The binder covers a largely helical surface of the 3-isopropylmalate dehydratase small subunit, where exposed hydrophobic side chains lie among charged residues and neighbouring loops. The binder itself is a 75-residue miniprotein with three helices.

Target sequence: MEMIRGRVWKFGDNVDTDVITPGIFVDVPMEEMKKHVLEALDPRFPKEVRAGDIIVAGKNFGCGSSRETAPDAIKALGVGAVIAESFARIFFRNAISIGLPVLPCPGISGAFREGEEAELDISGAKVTNLSSNRVLQGQPLAKDILDILSQGGTLTLLKAMAEAVPVNIHQESETRRA

Starting binder: SFDYIEELEEQARKLTKGIKKVLETKTDKKDVIKALKDVLIEYEKAYKDADEEEIEDLKDKLDELEEKLDEIFKN

This is the structural model for those sequences.
């Protein structure tokens, strides 16, 4: 996977899914929901976030409901990754499933200030603060998880694997045995 | 503290292996589509916290997936 580099948006502990995607907008189209992501914590975030930017957060990021809306909305904004002290287990699974890079990294909160530049090598679980040259080691992820992330999620992985199969091989096998 | 990551890693391994096996062994488009849906259902059911709402969301995704797979294999 390529290196992920961007400006850091920093949040605290226990950022729940209702804070990430406010409940009053849960049923609106994603183009409208994007305008409200995390706005209760930082009203600049949905307005100023750029593709590749990185969320740094504390413990238990994505706690609360199990709906996929929260990781979907973060990915739709072009956020390159979420790096947190820890994640709620359901949010972590849902992020992997849709191809949103997520990395548990103890000590990450103390390593970054808002607006600093981060570089993430998710394959090596290595986080570099490019503003201070500080380097942290996150929780390594197994190859099978990294494969899902690199393809952009479970459905995208399946589609890519299916597209790699030559159609005429299936058809030729059937014809020859008749 | 991160025990759920190890569980997800095992399920991700089974998912990838299951997809690969279906694509390597099945030759009929209908059989491929059905078997791939079964692999994804097993992946979602293997995660212990899946509830009825998550299963309904999976069914919607499987309908969308089936449509996309039909498009891939129509040529």
């Amino acid at each position: 996977m390529e290196m992920i580099r961007g400006r850091v948006w920093k949040f605290g502990d226990n950022v729940d899914t209702d804070v990430i995607t406010p409940g009053i907008f849960v049923d609106v189209p994603m183009e409208e929901m994007k305008k409200h992501v995390l706005e209760a914590l930082d009203p600049r975030f949905p307005k100023e976030v750029r593709a590749g930017d990185i969320i740094v957060a504390g413990k238990n990021f994505g706690c609360g409901s199990s709906r996929e809306t929260a990781p979907d909305a973060i990915k739709a904004l072009g956020v390159g990754a979420v790096i947190a002290e820890s994640f709620a287990r359901i949010f972590f699974r849902n992020a992997i499933s849709i191809g949103l890079p997520v990395l548990p990294c103890p000590g990450i909160s103390g390593a970054f200030r808002e607006g600093e530049e981060a570089e993430l090598d998710i394959s090596g679980a290595k986080v570099t603060n490019l503003s201070s040259n500080r380097v942290l080691q996150g929780q390594p992820l197994a190859k099978d998880i990294l494969d899902i992330l690199s393809q952009g999620g479970t459905l995208t992985l399946l589609k890519a694997m299916a597209e790699a199969v030559p159609v005429n091989i299936h058809q030729e096998s059937e014809t020859r045995r008749a | 503290s991160f025990d759920y990551i190890e569980e997800l890693e095992e399920q991700a391994r089974k998912l990838t292996k299951g997809i690969k096996k279906v694509l390597e062994t099945k030759t009929d488009k209908k059989d491929v589509i059905k078997a791939l849906k079964d692999v994804l259902i097993e992946y979602e059911k293997a995660y212990k916290d899946a509830d009825e709402e998550e299963i309904e969301d999976l069914k919607d995704k499987l309908d969308e997936l089936e449509e996309k797979l039909d498009e891939i294999f129509k040529n």

All structures and outcomes here are computed, and none has been confirmed by experiment. Each candidate makes one swap in the incumbent, the best binder so far, and is compared with it.

L23F replaces a leucine in binder helix 1 that rests against target M161, A162 and V165. As a result of the swap, predicted affinity is lost, and the starting binder remains the incumbent. The candidate has no reliably modelled placement, but the ring may be too bulky for this spot.

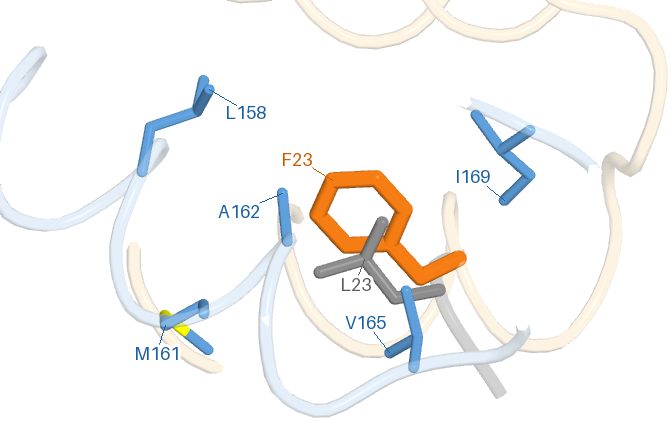
L23F beside target M161, A162 and V165, with the old side chain gray, the new one orange and target residues blue. Only one of the repeated predictions is pictured each time, with dashes for its possible hydrogen bonds; a bond that most other predictions lack is treated as absent in the text.

R13Y changes a helix 1 arginine lying against target D144. The variant shows a large predicted affinity loss and is set aside. Its position on the target is uncertain; a rigid aromatic ring may suit this acidic neighbour less well than a flexible polar chain.

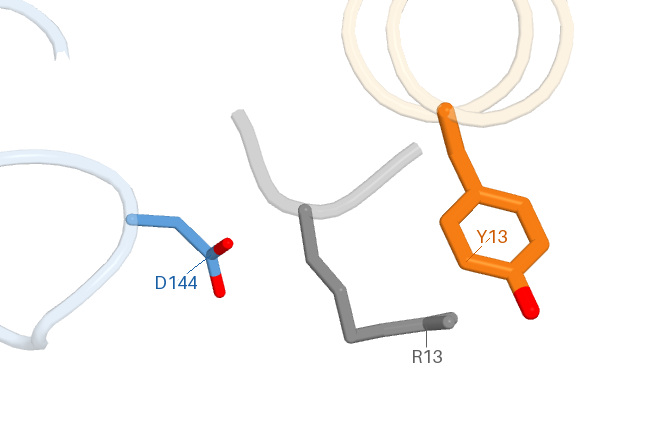
R13Y overlaid on the incumbent's pose, near target D144.

L58Y alters a helix 3 leucine with no consistent target contact. Introducing it raises predicted affinity, and the candidate becomes the incumbent. Y58 only grazes target L155, while farther away binder F2 gains contact with target S86, and binder I5 with target P104 and Q139. The larger side chain may help indirectly, by adjusting how the helices sit.

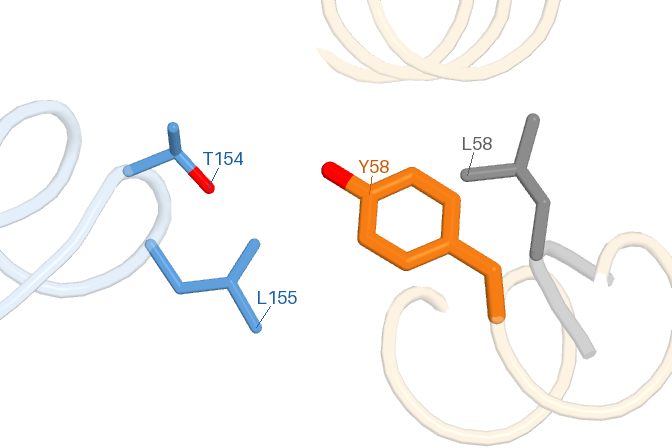
L58Y with target T154 and L155.

T16I replaces a helix 1 threonine that just brushes target D144, L157 and M161. Under this swap, computed affinity goes up, so I16 joins Y58 in the incumbent. The isoleucine settles against target D144 and L157. Binder K20 now meets target M161, while binder R13 eases away from target D144. A larger, nonpolar side chain probably fills space that threonine leaves open.

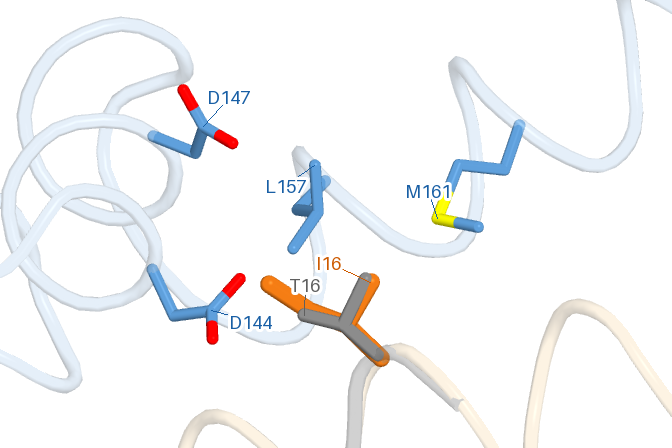
T16I among target D144, D147, L157 and M161.

Y58F removes the hydroxyl from the binder tyrosine that skims target L155. Predicted affinity is neither gained nor lost, and Y58 stays. F58 makes no lasting target contact, which suggests that the advantage over leucine comes from the aromatic ring and needs neither the hydroxyl nor that light touch.

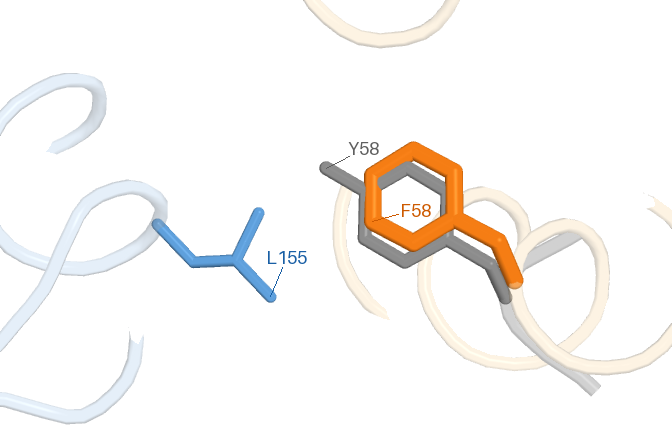
Y58F next to target L155.

E9R reverses the charge of a helix 1 glutamate nestled against target A142 and I145. The result is a large predicted affinity loss, so E9 is retained. No dependable bound arrangement emerges. In the starting complex, E9 hydrogen-bonds to the backbone of target A142, and arginine probably cannot take over that role.

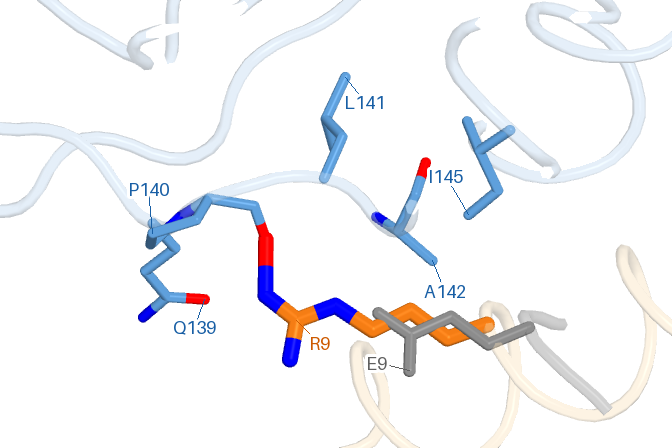
E9R alongside target Q139, P140, L141, A142 and I145.

F73Q exchanges a helix 3 phenylalanine that contacts target A162, I169 and H170. Introducing glutamine sharply lowers predicted affinity, and the swap is dropped. The binder cannot be placed with confidence, plausibly because a polar amide is a poor substitute for a ring on this mostly nonpolar patch.

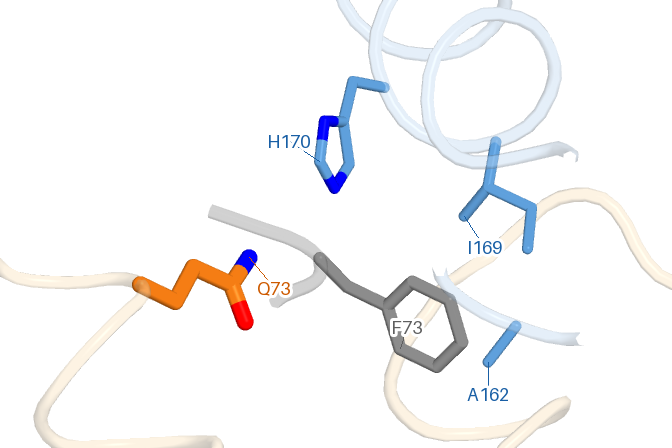
F73Q overlaid on the incumbent's pose, with target A162, I169 and H170.

E54R replaces a helix 3 glutamate that touches and hydrogen-bonds to target S66. Under this swap, expected affinity goes down steeply, and E54 stays. The modelled complex is unreliable, but arginine may both disrupt the hydrogen bond and bring positive charge too near target R67.

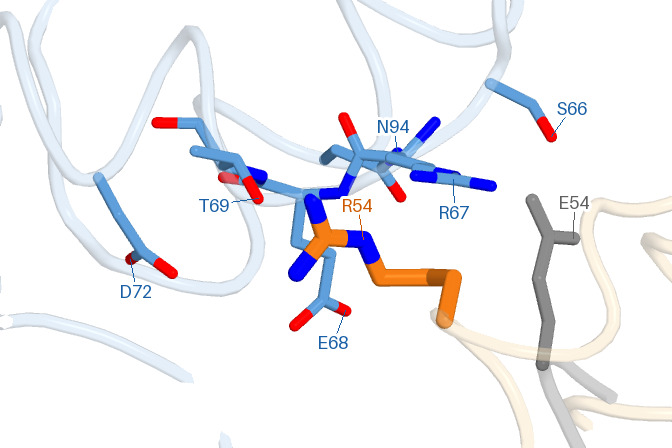
E54R overlaid on the incumbent's pose, near target S66, R67 and E68.

Y43K changes a helix 2 tyrosine that lies against target R93 and T154, hydrogen-bonds to target S97 and makes a backbone hydrogen bond with that same arginine. Much predicted affinity is lost as a result, and Y43 is kept. K43 finds no stable partner, and binder L8 loses contact with target I96 and I145, although binder E44 also moves away from the like-charged target E68. The tyrosine appears to brace this part of the interface.

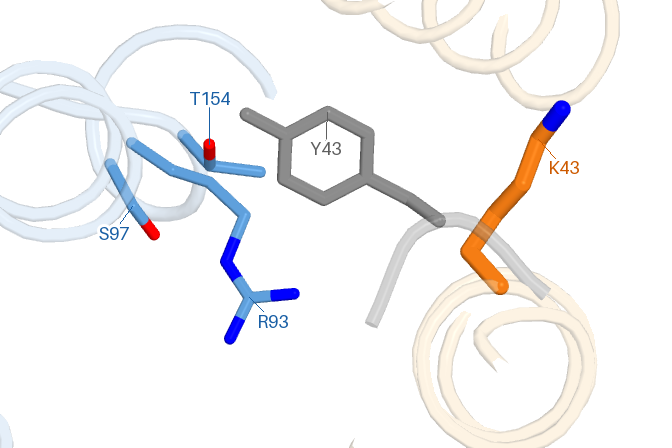
Y43K with target R93, S97 and T154.

L36F enlarges a helix 2 leucine touching target L158. This variant brings a large loss in computed affinity and is not carried forward. Its docking is unresolved. Binder I19, L40 and L69 gather around the same target leucine, so there may be no room for a ring.

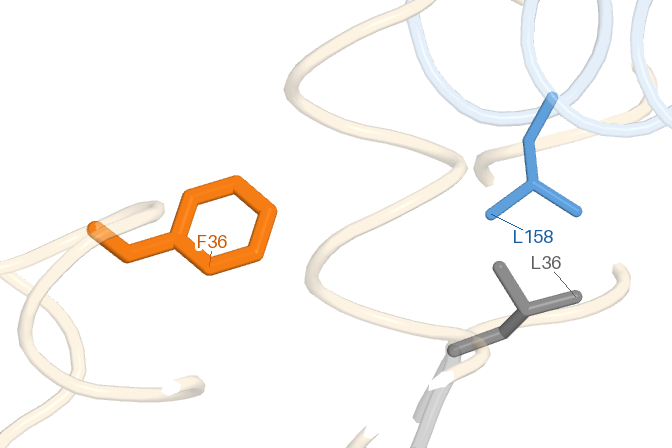
L36F overlaid on the incumbent's pose, beside target L158.

K74T replaces a lysine at the end of helix 3 that has no regular contact with the target. Introducing threonine keeps predicted affinity about level, and the incumbent is unchanged. T74 also stays unengaged, which probably explains the tolerance.

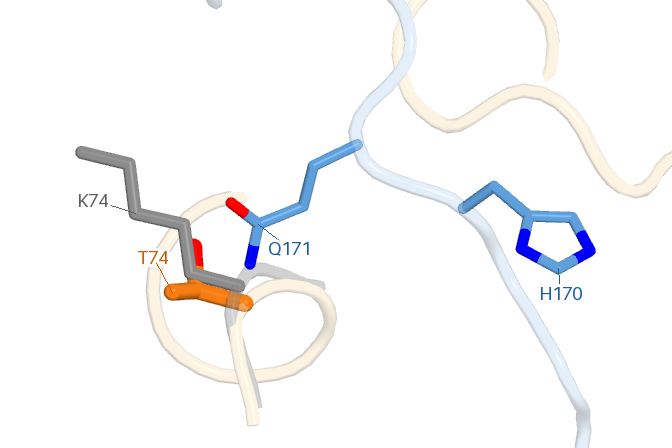
K74T with target H170 and Q171.

Y4F takes the hydroxyl off a helix 1 tyrosine resting on target R89 and F92. Under this swap, modelled affinity holds steady, and Y4 remains. F4 keeps both partners, so the ring seems to be the part that matters. Elsewhere, binder I72 gains contact with target A162, and binder E54 loses its hydrogen bond to target S66.

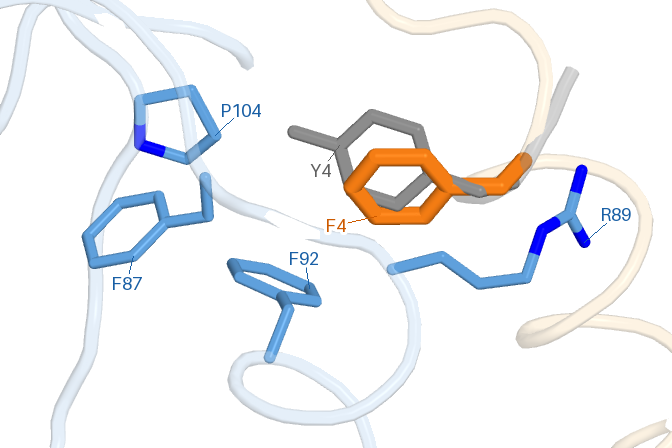
Y4F among target F87, R89, F92 and P104.

F73Y adds a hydroxyl to the binder ring that meets target A162, I169 and H170. Essentially no predicted affinity is gained or lost, so F73 stays. Y73 holds on to target I169 alone, and binder I72 parts from target K159. Set beside the glutamine result, this suggests that an aromatic ring matters more here than its exact contacts.

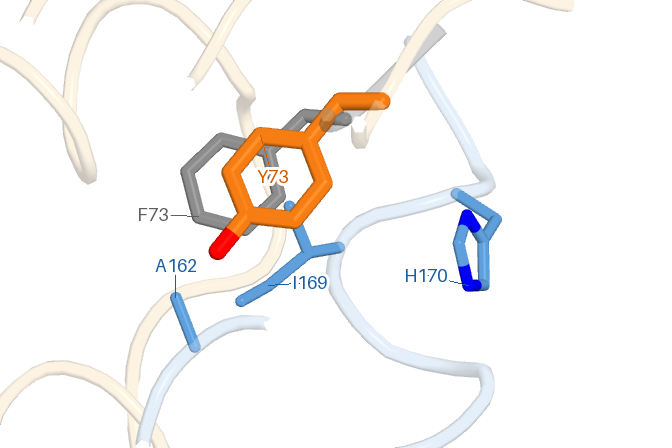
F73Y with target A162, I169 and H170.

L15I moves the branch point of a helix 1 side chain that leans on target T154. The variant shows a large predicted affinity loss, and leucine is retained. I15 has no persistent target contact, and binder Y43 loses its hydrogen bond to target S97. A salt bridge gained between binder E53 and target R67 evidently does not compensate. Branching nearer the backbone may spoil the fit and disturb the tyrosine.

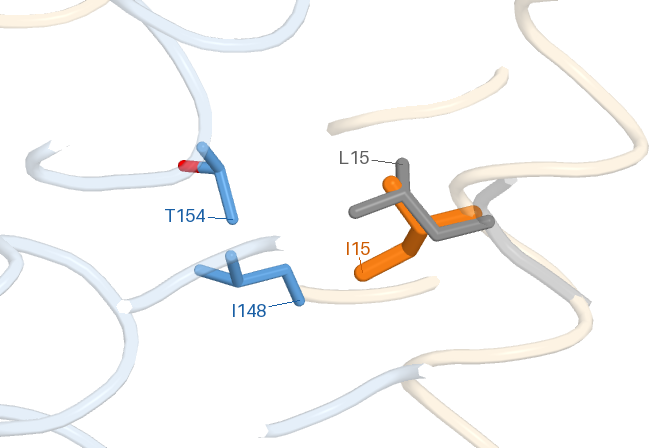
L15I near target I148 and T154.

K68D reverses the charge of a helix 3 lysine that has no settled partner on the target. Introducing aspartate raises predicted affinity, and the swap enters the incumbent. Binder D68 lies against target K159 and forms a salt bridge with it. Binder L65 also reaches that lysine, and binder I72 meets target A162. Turning possible repulsion into attraction probably draws this helix closer.

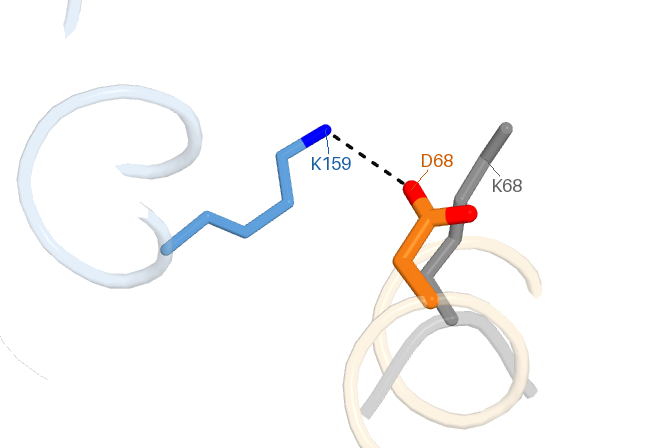
K68D beside target K159.

R13N shortens the helix 1 arginine, which in this incumbent only brushes target D144. Under the swap, computed affinity holds about steady, and R13 stays. N13 hydrogen-bonds to target D144 with no clear benefit. Polar side chains of different lengths seem acceptable here, although the contacts do not fully explain why tyrosine fares so badly in the starting binder.

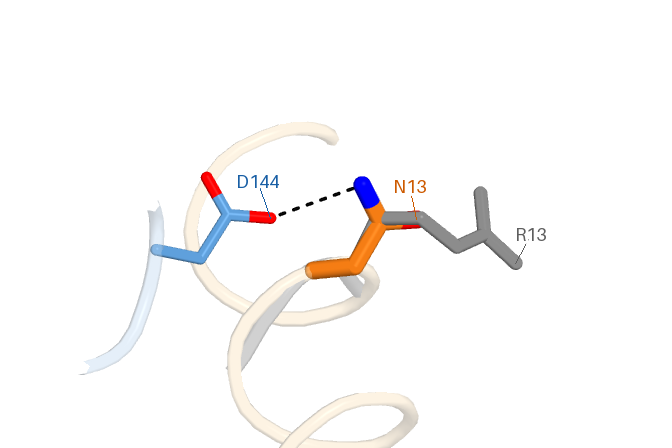
R13N next to target D144.

The best design overall carries T16I, L58Y and K68D. Its predicted affinity is far above that of the starting binder, and its interface is modelled with confidence.

Final binder: SFDYIEELEEQARKLIKGIKKVLETKTDKKDVIKALKDVLIEYEKAYKDADEEEIEDYKDKLDELEEDLDEIFKN

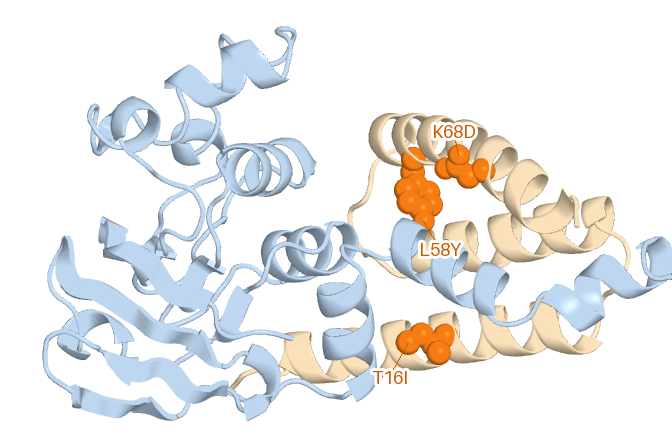
The final complex, with the target pale blue, the binder pale orange and the side chains changed by T16I, L58Y and K68D as orange spheres.

The predictions favor a binder that meets the target stretch from T154 to A162 with closely fitted aliphatic side chains, namely leucine at binder positions 15, 23 and 36 and isoleucine at 16. They favor tyrosine at binder position 43 and accept either tyrosine or phenylalanine at 4, 58 and 73. Acidic residues are preferred at binder position 9 by target A142, at 54 by target S66, and at 68 opposite target K159. Binder position 13 tolerates arginine or asparagine, and 74 lysine or threonine.

On the same computed evidence, the binder changes to avoid are phenylalanine at 23 or 36, tyrosine at 13, isoleucine at 15, arginine at 9 or 54, and a flexible polar side chain in place of the ring at 43 or 73.